Q: The target is ComE operon protein 2 from Blattabacterium: MNIQNFLIVKKKVGAVIVKSNQIVSYGYNCTPNGFDDICEDHNGDTKWYVIHAEANAILKMSSSSLSCEGGAIYITHFPCRECCKLIYLSNLKRVIYLYEKNNEGLTFLKKLKIKIEKLILS

The starting minibinder is: MRIISDLNESTSYLFFKLVLKHLLKEKNGKRVKVIVGGYSIDSSNPTDEAAKRLVRIFRRLERKRKKQ

A: All structures and binding changes here are computed predictions, not measurements.

Q: Might the binder with Glu26Phe and Phe58Arg be expected to bind the target more poorly?

A: Yes, far poorer binding is expected, so the starting design remains the current lead. Binder Glu26 had a salt bridge to target Arg94, and binder Phe58 lay against target Tyr26. The candidate cannot be placed reliably, so either loss could be responsible.

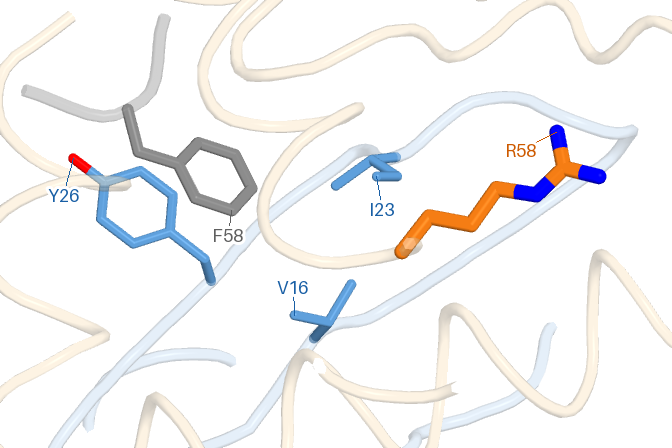
Phe58Arg overlaid on the earlier pose, with the old side chain gray, the new one orange and target Val16, Ile23 and Tyr26 blue. Dashes in these pictures mark polar contacts in a single prediction; the text counts only contacts that most of the models share.

Q: How does Leu7Trp affect recognition of the target?

A: Predicted recognition is essentially the same, and leucine stays. It touched only target Tyr28, whereas the larger tryptophan also reaches Lys12, Val13, Gly14 and Thr76 and hydrogen-bonds to Tyr26. The binder shifts and its Glu62 loses a hydrogen bond to target Tyr28, perhaps offsetting the gains.

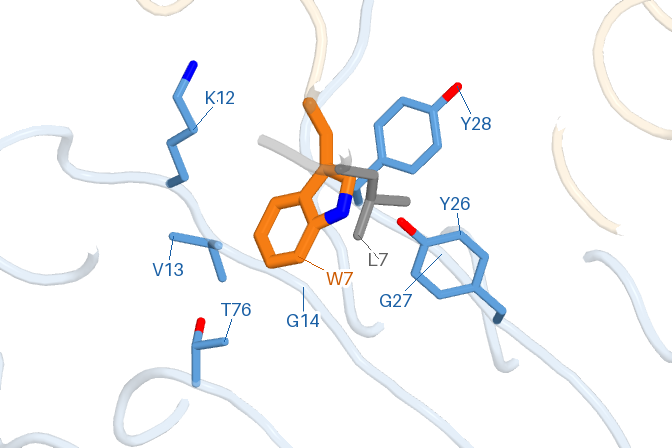
Leu7Trp with target Lys12, Val13, Tyr26 and Tyr28.

Q: Does Thr11Val weaken or strengthen the association?

A: Neither, in the model, so it is not kept. Replacing the hydroxyl with a methyl loses the contact with target Lys12, which apparently matters little.

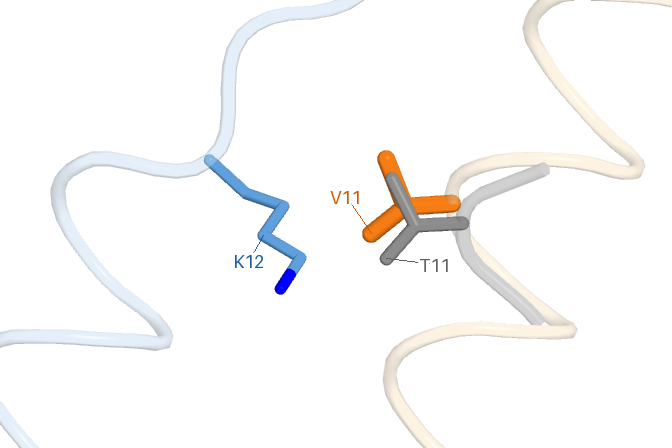
Thr11Val with target Lys12.

Q: With Phe16Met and Ile35Thr, does the binder still hold on as well?

A: Yes, it is predicted to hold on better, and this becomes the current lead. In the binder's first helix, flexible Met16 keeps the contact with target Val16 and adds Val13. On the binder's strand, Thr35 gives up packing against target Gln22 but retains backbone hydrogen bonds to Asn21 and Ile23. Binder Phe58 also gains target Val13 and Val16. A better hydrophobic fit may explain the gain, though neither mutation is tested alone.

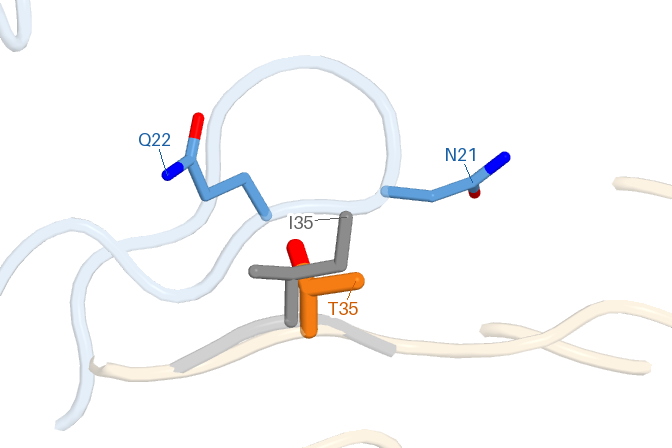
Ile35Thr with target Asn21 and Gln22.

Q: In the model, does Leu7Ile tighten or loosen the complex?

A: Neither; modelled binding is similar, and the current lead stands. Both isomers rest against target Lys12. Isoleucine adds a backbone hydrogen bond to it, while binder Met16 slips off target Val13.

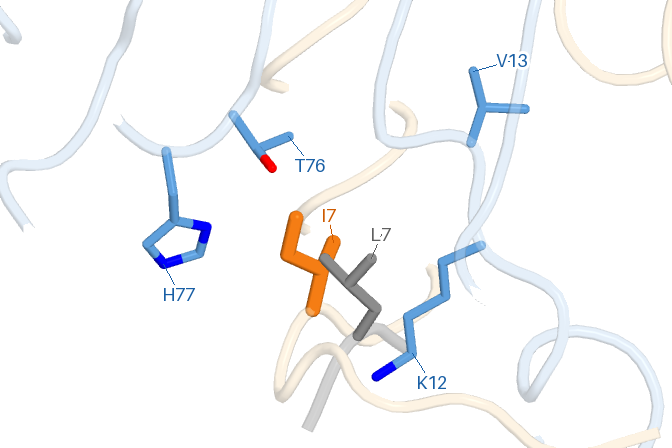
Leu7Ile with target Lys12, Val13, Thr76 and His77.

Q: Does the candidate with Asp6Lys and Glu62Met bind more tightly than the current lead?

A: No; predicted binding is far weaker, and both are dropped. Binder position 6 has no stable contact either way. Glu62, in the binder's second helix, hydrogen-bonded to target Tyr26 and formed a salt bridge with Lys60. Methionine still touches target Tyr26 and Tyr28 but loses those polar links, the likelier cause. Binder Met16 also leaves both target valines.

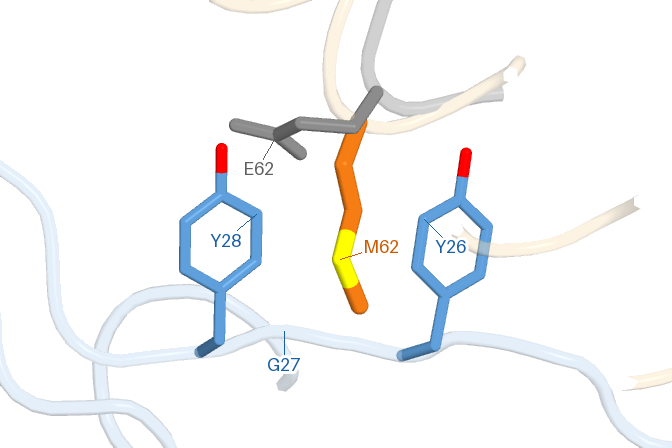
Glu62Met, with the old binder overlaid on the new pose, beside target Tyr26, Gly27 and Tyr28.

Q: Might Arg2Ala with Leu23Ile be expected to bind more poorly?

A: No; binding should be similar, and neither is adopted. Alanine loses arginine's salt bridge to target Glu54 and contact with Lys101. Binder Ile23 keeps target Val18 but loses Tyr74. These particular contacts seem dispensable.

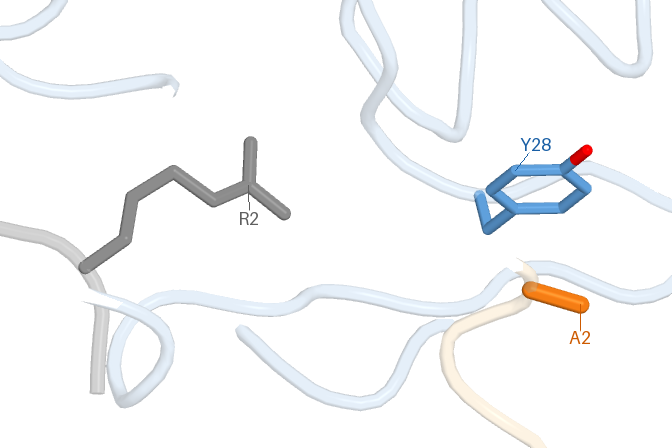
Arg2Ala, with the old binder overlaid on the new pose, and target Tyr28.

Q: What do Phe15Tyr and Val34Lys do to recognition?

A: Predicted recognition suffers greatly, so both are discarded. Binder Phe15 sat against target Gly14, Tyr74, Ile75 and Thr76, and binder Val34 against target Ile23. Burying a hydroxyl or a charge there could be costly, but no trustworthy arrangement emerges to show which matters.

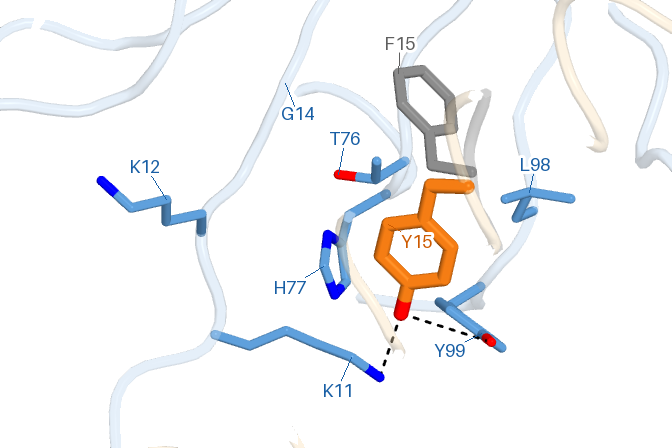
Phe15Tyr with target Gly14, Thr76, Leu98 and Tyr99.

Q: Do Ile4Lys and Phe58Asn weaken or strengthen the association?

A: They are predicted to weaken it and are not kept. Lysine loses isoleucine's contact with target Asn29. Binder Phe58 covered target Val13, Val16, Ile23 and Tyr26, whereas small, polar asparagine reaches only Tyr26, with a hydrogen bond. Binder Met16 loses both valines too, so uncovering this hydrophobic patch plausibly contributes.

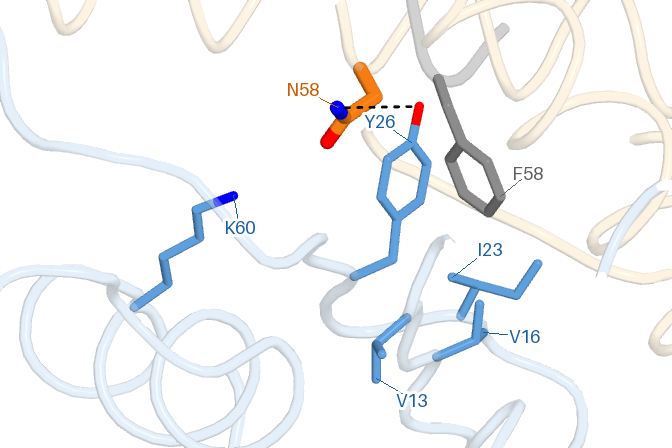
Phe58Asn with target Val13, Val16, Ile23 and Tyr26.

Q: With Val36Trp and Lys66Glu, does the binder hold on as well as before?

A: Yes, about as well in the prediction, leaving the current lead in place. Tryptophan adds target Tyr26 to valine's contact with Ile23, and glutamate removes a positive charge near target Lys11. Both look helpful, but packing lost at binder Met16, Leu23 and Leu54 may cancel any benefit.

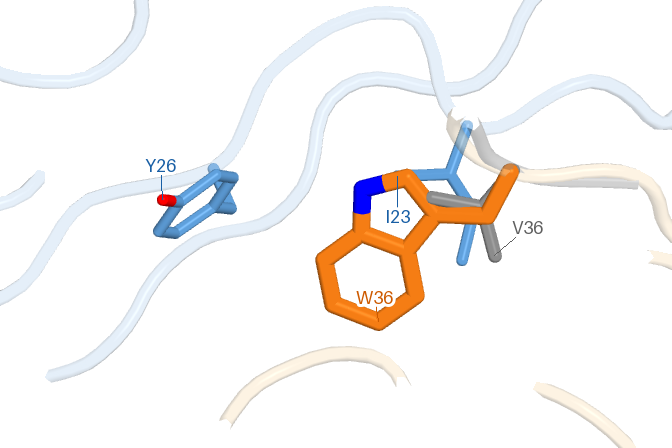
Val36Trp with target Ile23 and Tyr26.

Q: Do Asn8Arg and Lys21Gln tighten or loosen the modelled complex?

A: Neither; computed binding is similar, and both are left behind. The longer arginine leans on target Lys12, which asparagine only grazed. Binder position 21 has no lasting contact with either side chain.

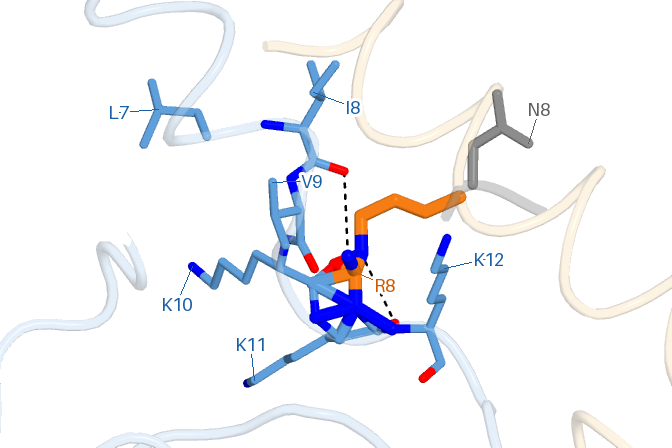
Asn8Arg with target Lys10, Lys11 and Lys12.

Q: Does the candidate with Ile3Val and Glu26Val bind more tightly than the current lead?

A: No; binding is predicted to be weaker, so it is set aside. Binder position 3 makes no steady contact before or after. Valine at 26 removes a like-charge pairing with target Glu117, but also the salt bridge to Arg94, suggesting that the attraction outweighs the repulsion.

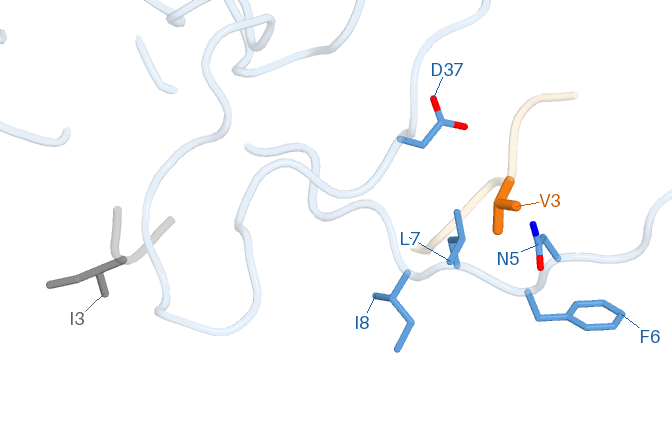
Ile3Val, with the old binder overlaid on the new pose, and target Phe6, Leu7 and Ile8.

Q: Might His22Pro with Thr35Ile be expected to bind more poorly?

A: Yes, much poorer binding is expected, and neither is retained. Binder His22 hydrogen-bonded to target Tyr74 and Glu117 and nestled against Ile96 and Leu119. Proline cannot make those bonds and tends to break helices. With no dependable structure the cause is uncertain, but proline is the main suspect, since binder Ile35 originally made the same backbone bonds as threonine.

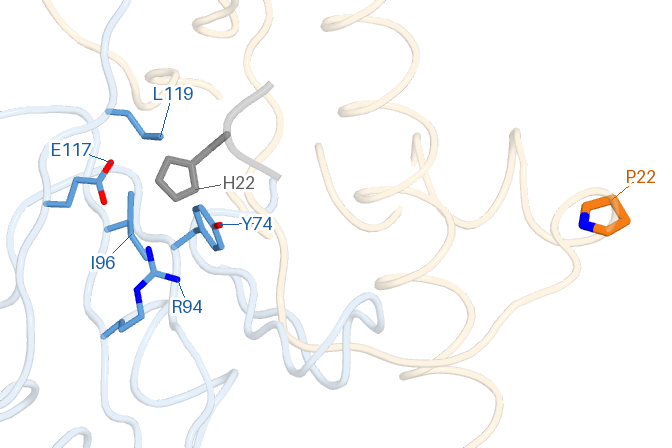
His22Pro overlaid on the earlier pose, with target Tyr74, Ile96, Glu117 and Leu119.

Q: How do Leu18Gln and Phe58Met affect recognition?

A: Predicted recognition improves, making this the current lead. Glutamine keeps leucine's contact with target Leu98 and adds Leu121. Methionine remains hydrophobic but covers less than phenylalanine, retaining target Val13 and Tyr26. The shift brings binder Phe15 onto target Ala15 and Val16, which may help; the credit cannot be divided between the mutations.

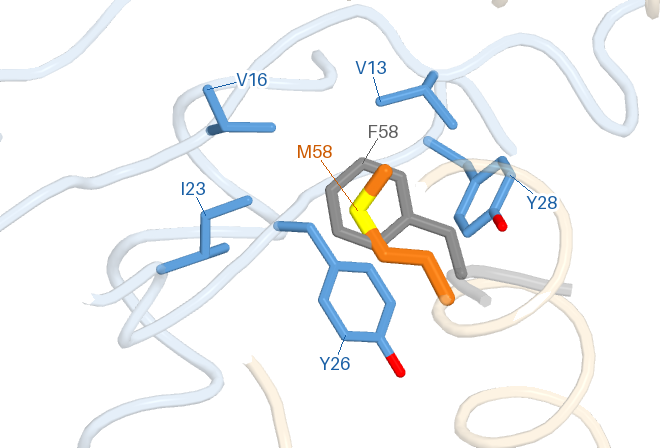
Phe58Met with target Val13, Val16, Ile23 and Tyr26.

Q: Does Ile4Tyr weaken or strengthen the association?

A: It is expected to do neither, so isoleucine stays. That residue has no persistent contact in the current lead, and tyrosine merely brushes target Phe6.

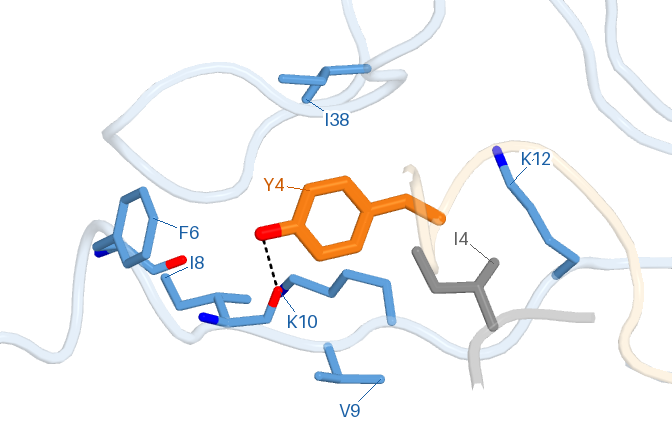
Ile4Tyr, with the old binder overlaid on the new pose, and target Phe6, Ile8 and Val9.

Q: Does the Leu7Pro candidate still hold on as well?

A: Yes, just as well in the model, though it is not adopted. Leucine here has no steady partner, and proline only skims target Lys12. This early part of the binder's first helix seems tolerant, accepting tryptophan, isoleucine and even proline.

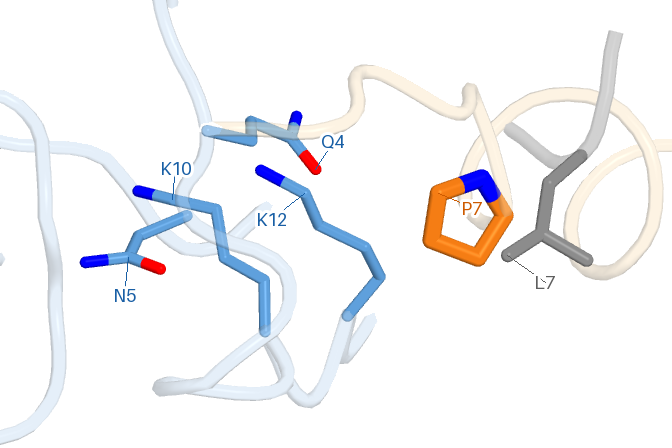
Leu7Pro with target Gln4, Asn5, Lys10 and Lys12.

Q: Does Val32Leu tighten or loosen the complex?

A: It tightens the modelled complex and joins the current lead. In this binder loop, valine scarcely reached target Asn21, while leucine, one carbon longer, settles against it. Binder Met58 also picks up target Val16. The extra reach probably improves the fit.

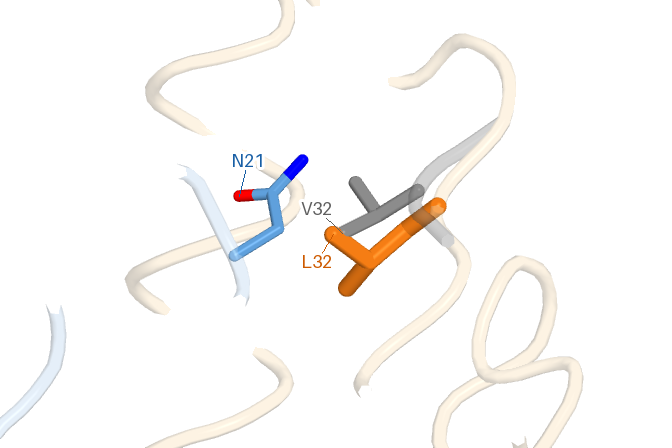
Val32Leu with target Asn21.

Q: Do Thr11Gln and Val36Ile give tighter binding than the current lead?

A: No, predicted binding is essentially unchanged, and neither is kept. Glutamine makes fuller contact with target Lys12 than threonine did. Isoleucine meets target Ile23 as valine did, while binder Met58 loses touch with that residue.

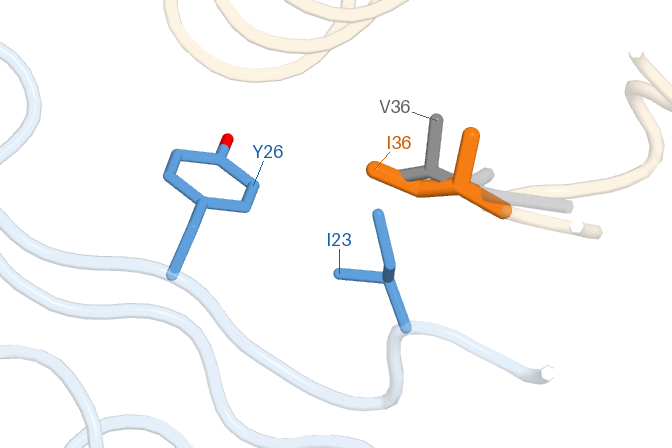
Val36Ile with target Ile23 and Tyr26.

Q: Might Thr11Gln alone be expected to bind more poorly?

A: No; binding should be similar, so the current lead stands. A glancing touch on target Lys12 again becomes fuller packing without benefit, suggesting that Val36Ile was roughly neutral too.

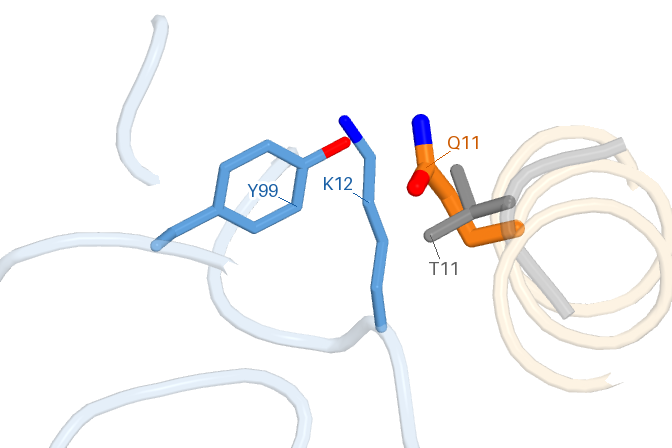
Thr11Gln with target Lys12 and Tyr99.

Q: Which design is best overall?

A: The one carrying Phe16Met, Leu18Gln, Val32Leu, Ile35Thr and Phe58Met, predicted to bind far better than the start: MRIISDLNESTSYLFMKQVLKHLLKEKNGKRLKVTVGGYSIDSSNPTDEAAKRLVRIMRRLERKRKKQ

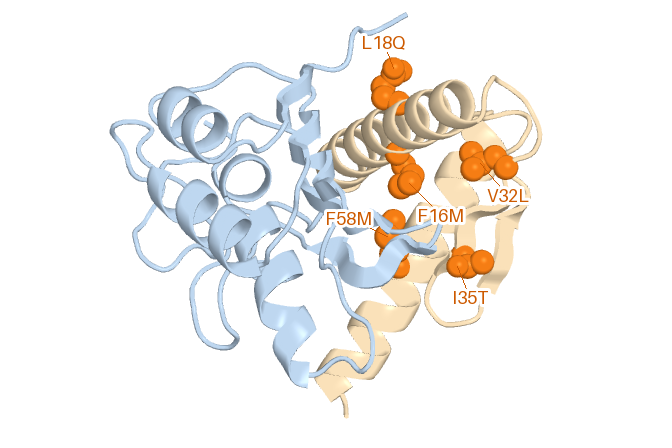
The final complex, with the target pale blue, the binder pale orange and side chains that differ from the start as orange spheres.

Q: What does this target want from a binder?

A: The predictions favor a hydrophobic centre, with binder Phe15 against target Gly14 and Tyr74 to Thr76, and binder Met58 over target Val13, Val16, Ile23 and Tyr26. Alongside, binder Thr35 pairs its backbone with target Asn21 and Ile23, flanked by nonpolar binder residues at 34 and 36 and leucine at 32. Only Leu32 shows a benefit alone; the binder's Met16, Gln18, Thr35 and Met58 arrive in pairs.

They also favor keeping the polar anchors: binder His22 with target Tyr74 and Glu117, binder Glu26 with target Arg94, and binder Glu62 with target Tyr26 and Lys60. Judging from paired mutations, they disfavor removing those anchors or making binder positions 15, 34 and 58 more polar. Extra contacts from binder positions 4, 7, 8 and 11 bring little predicted gain.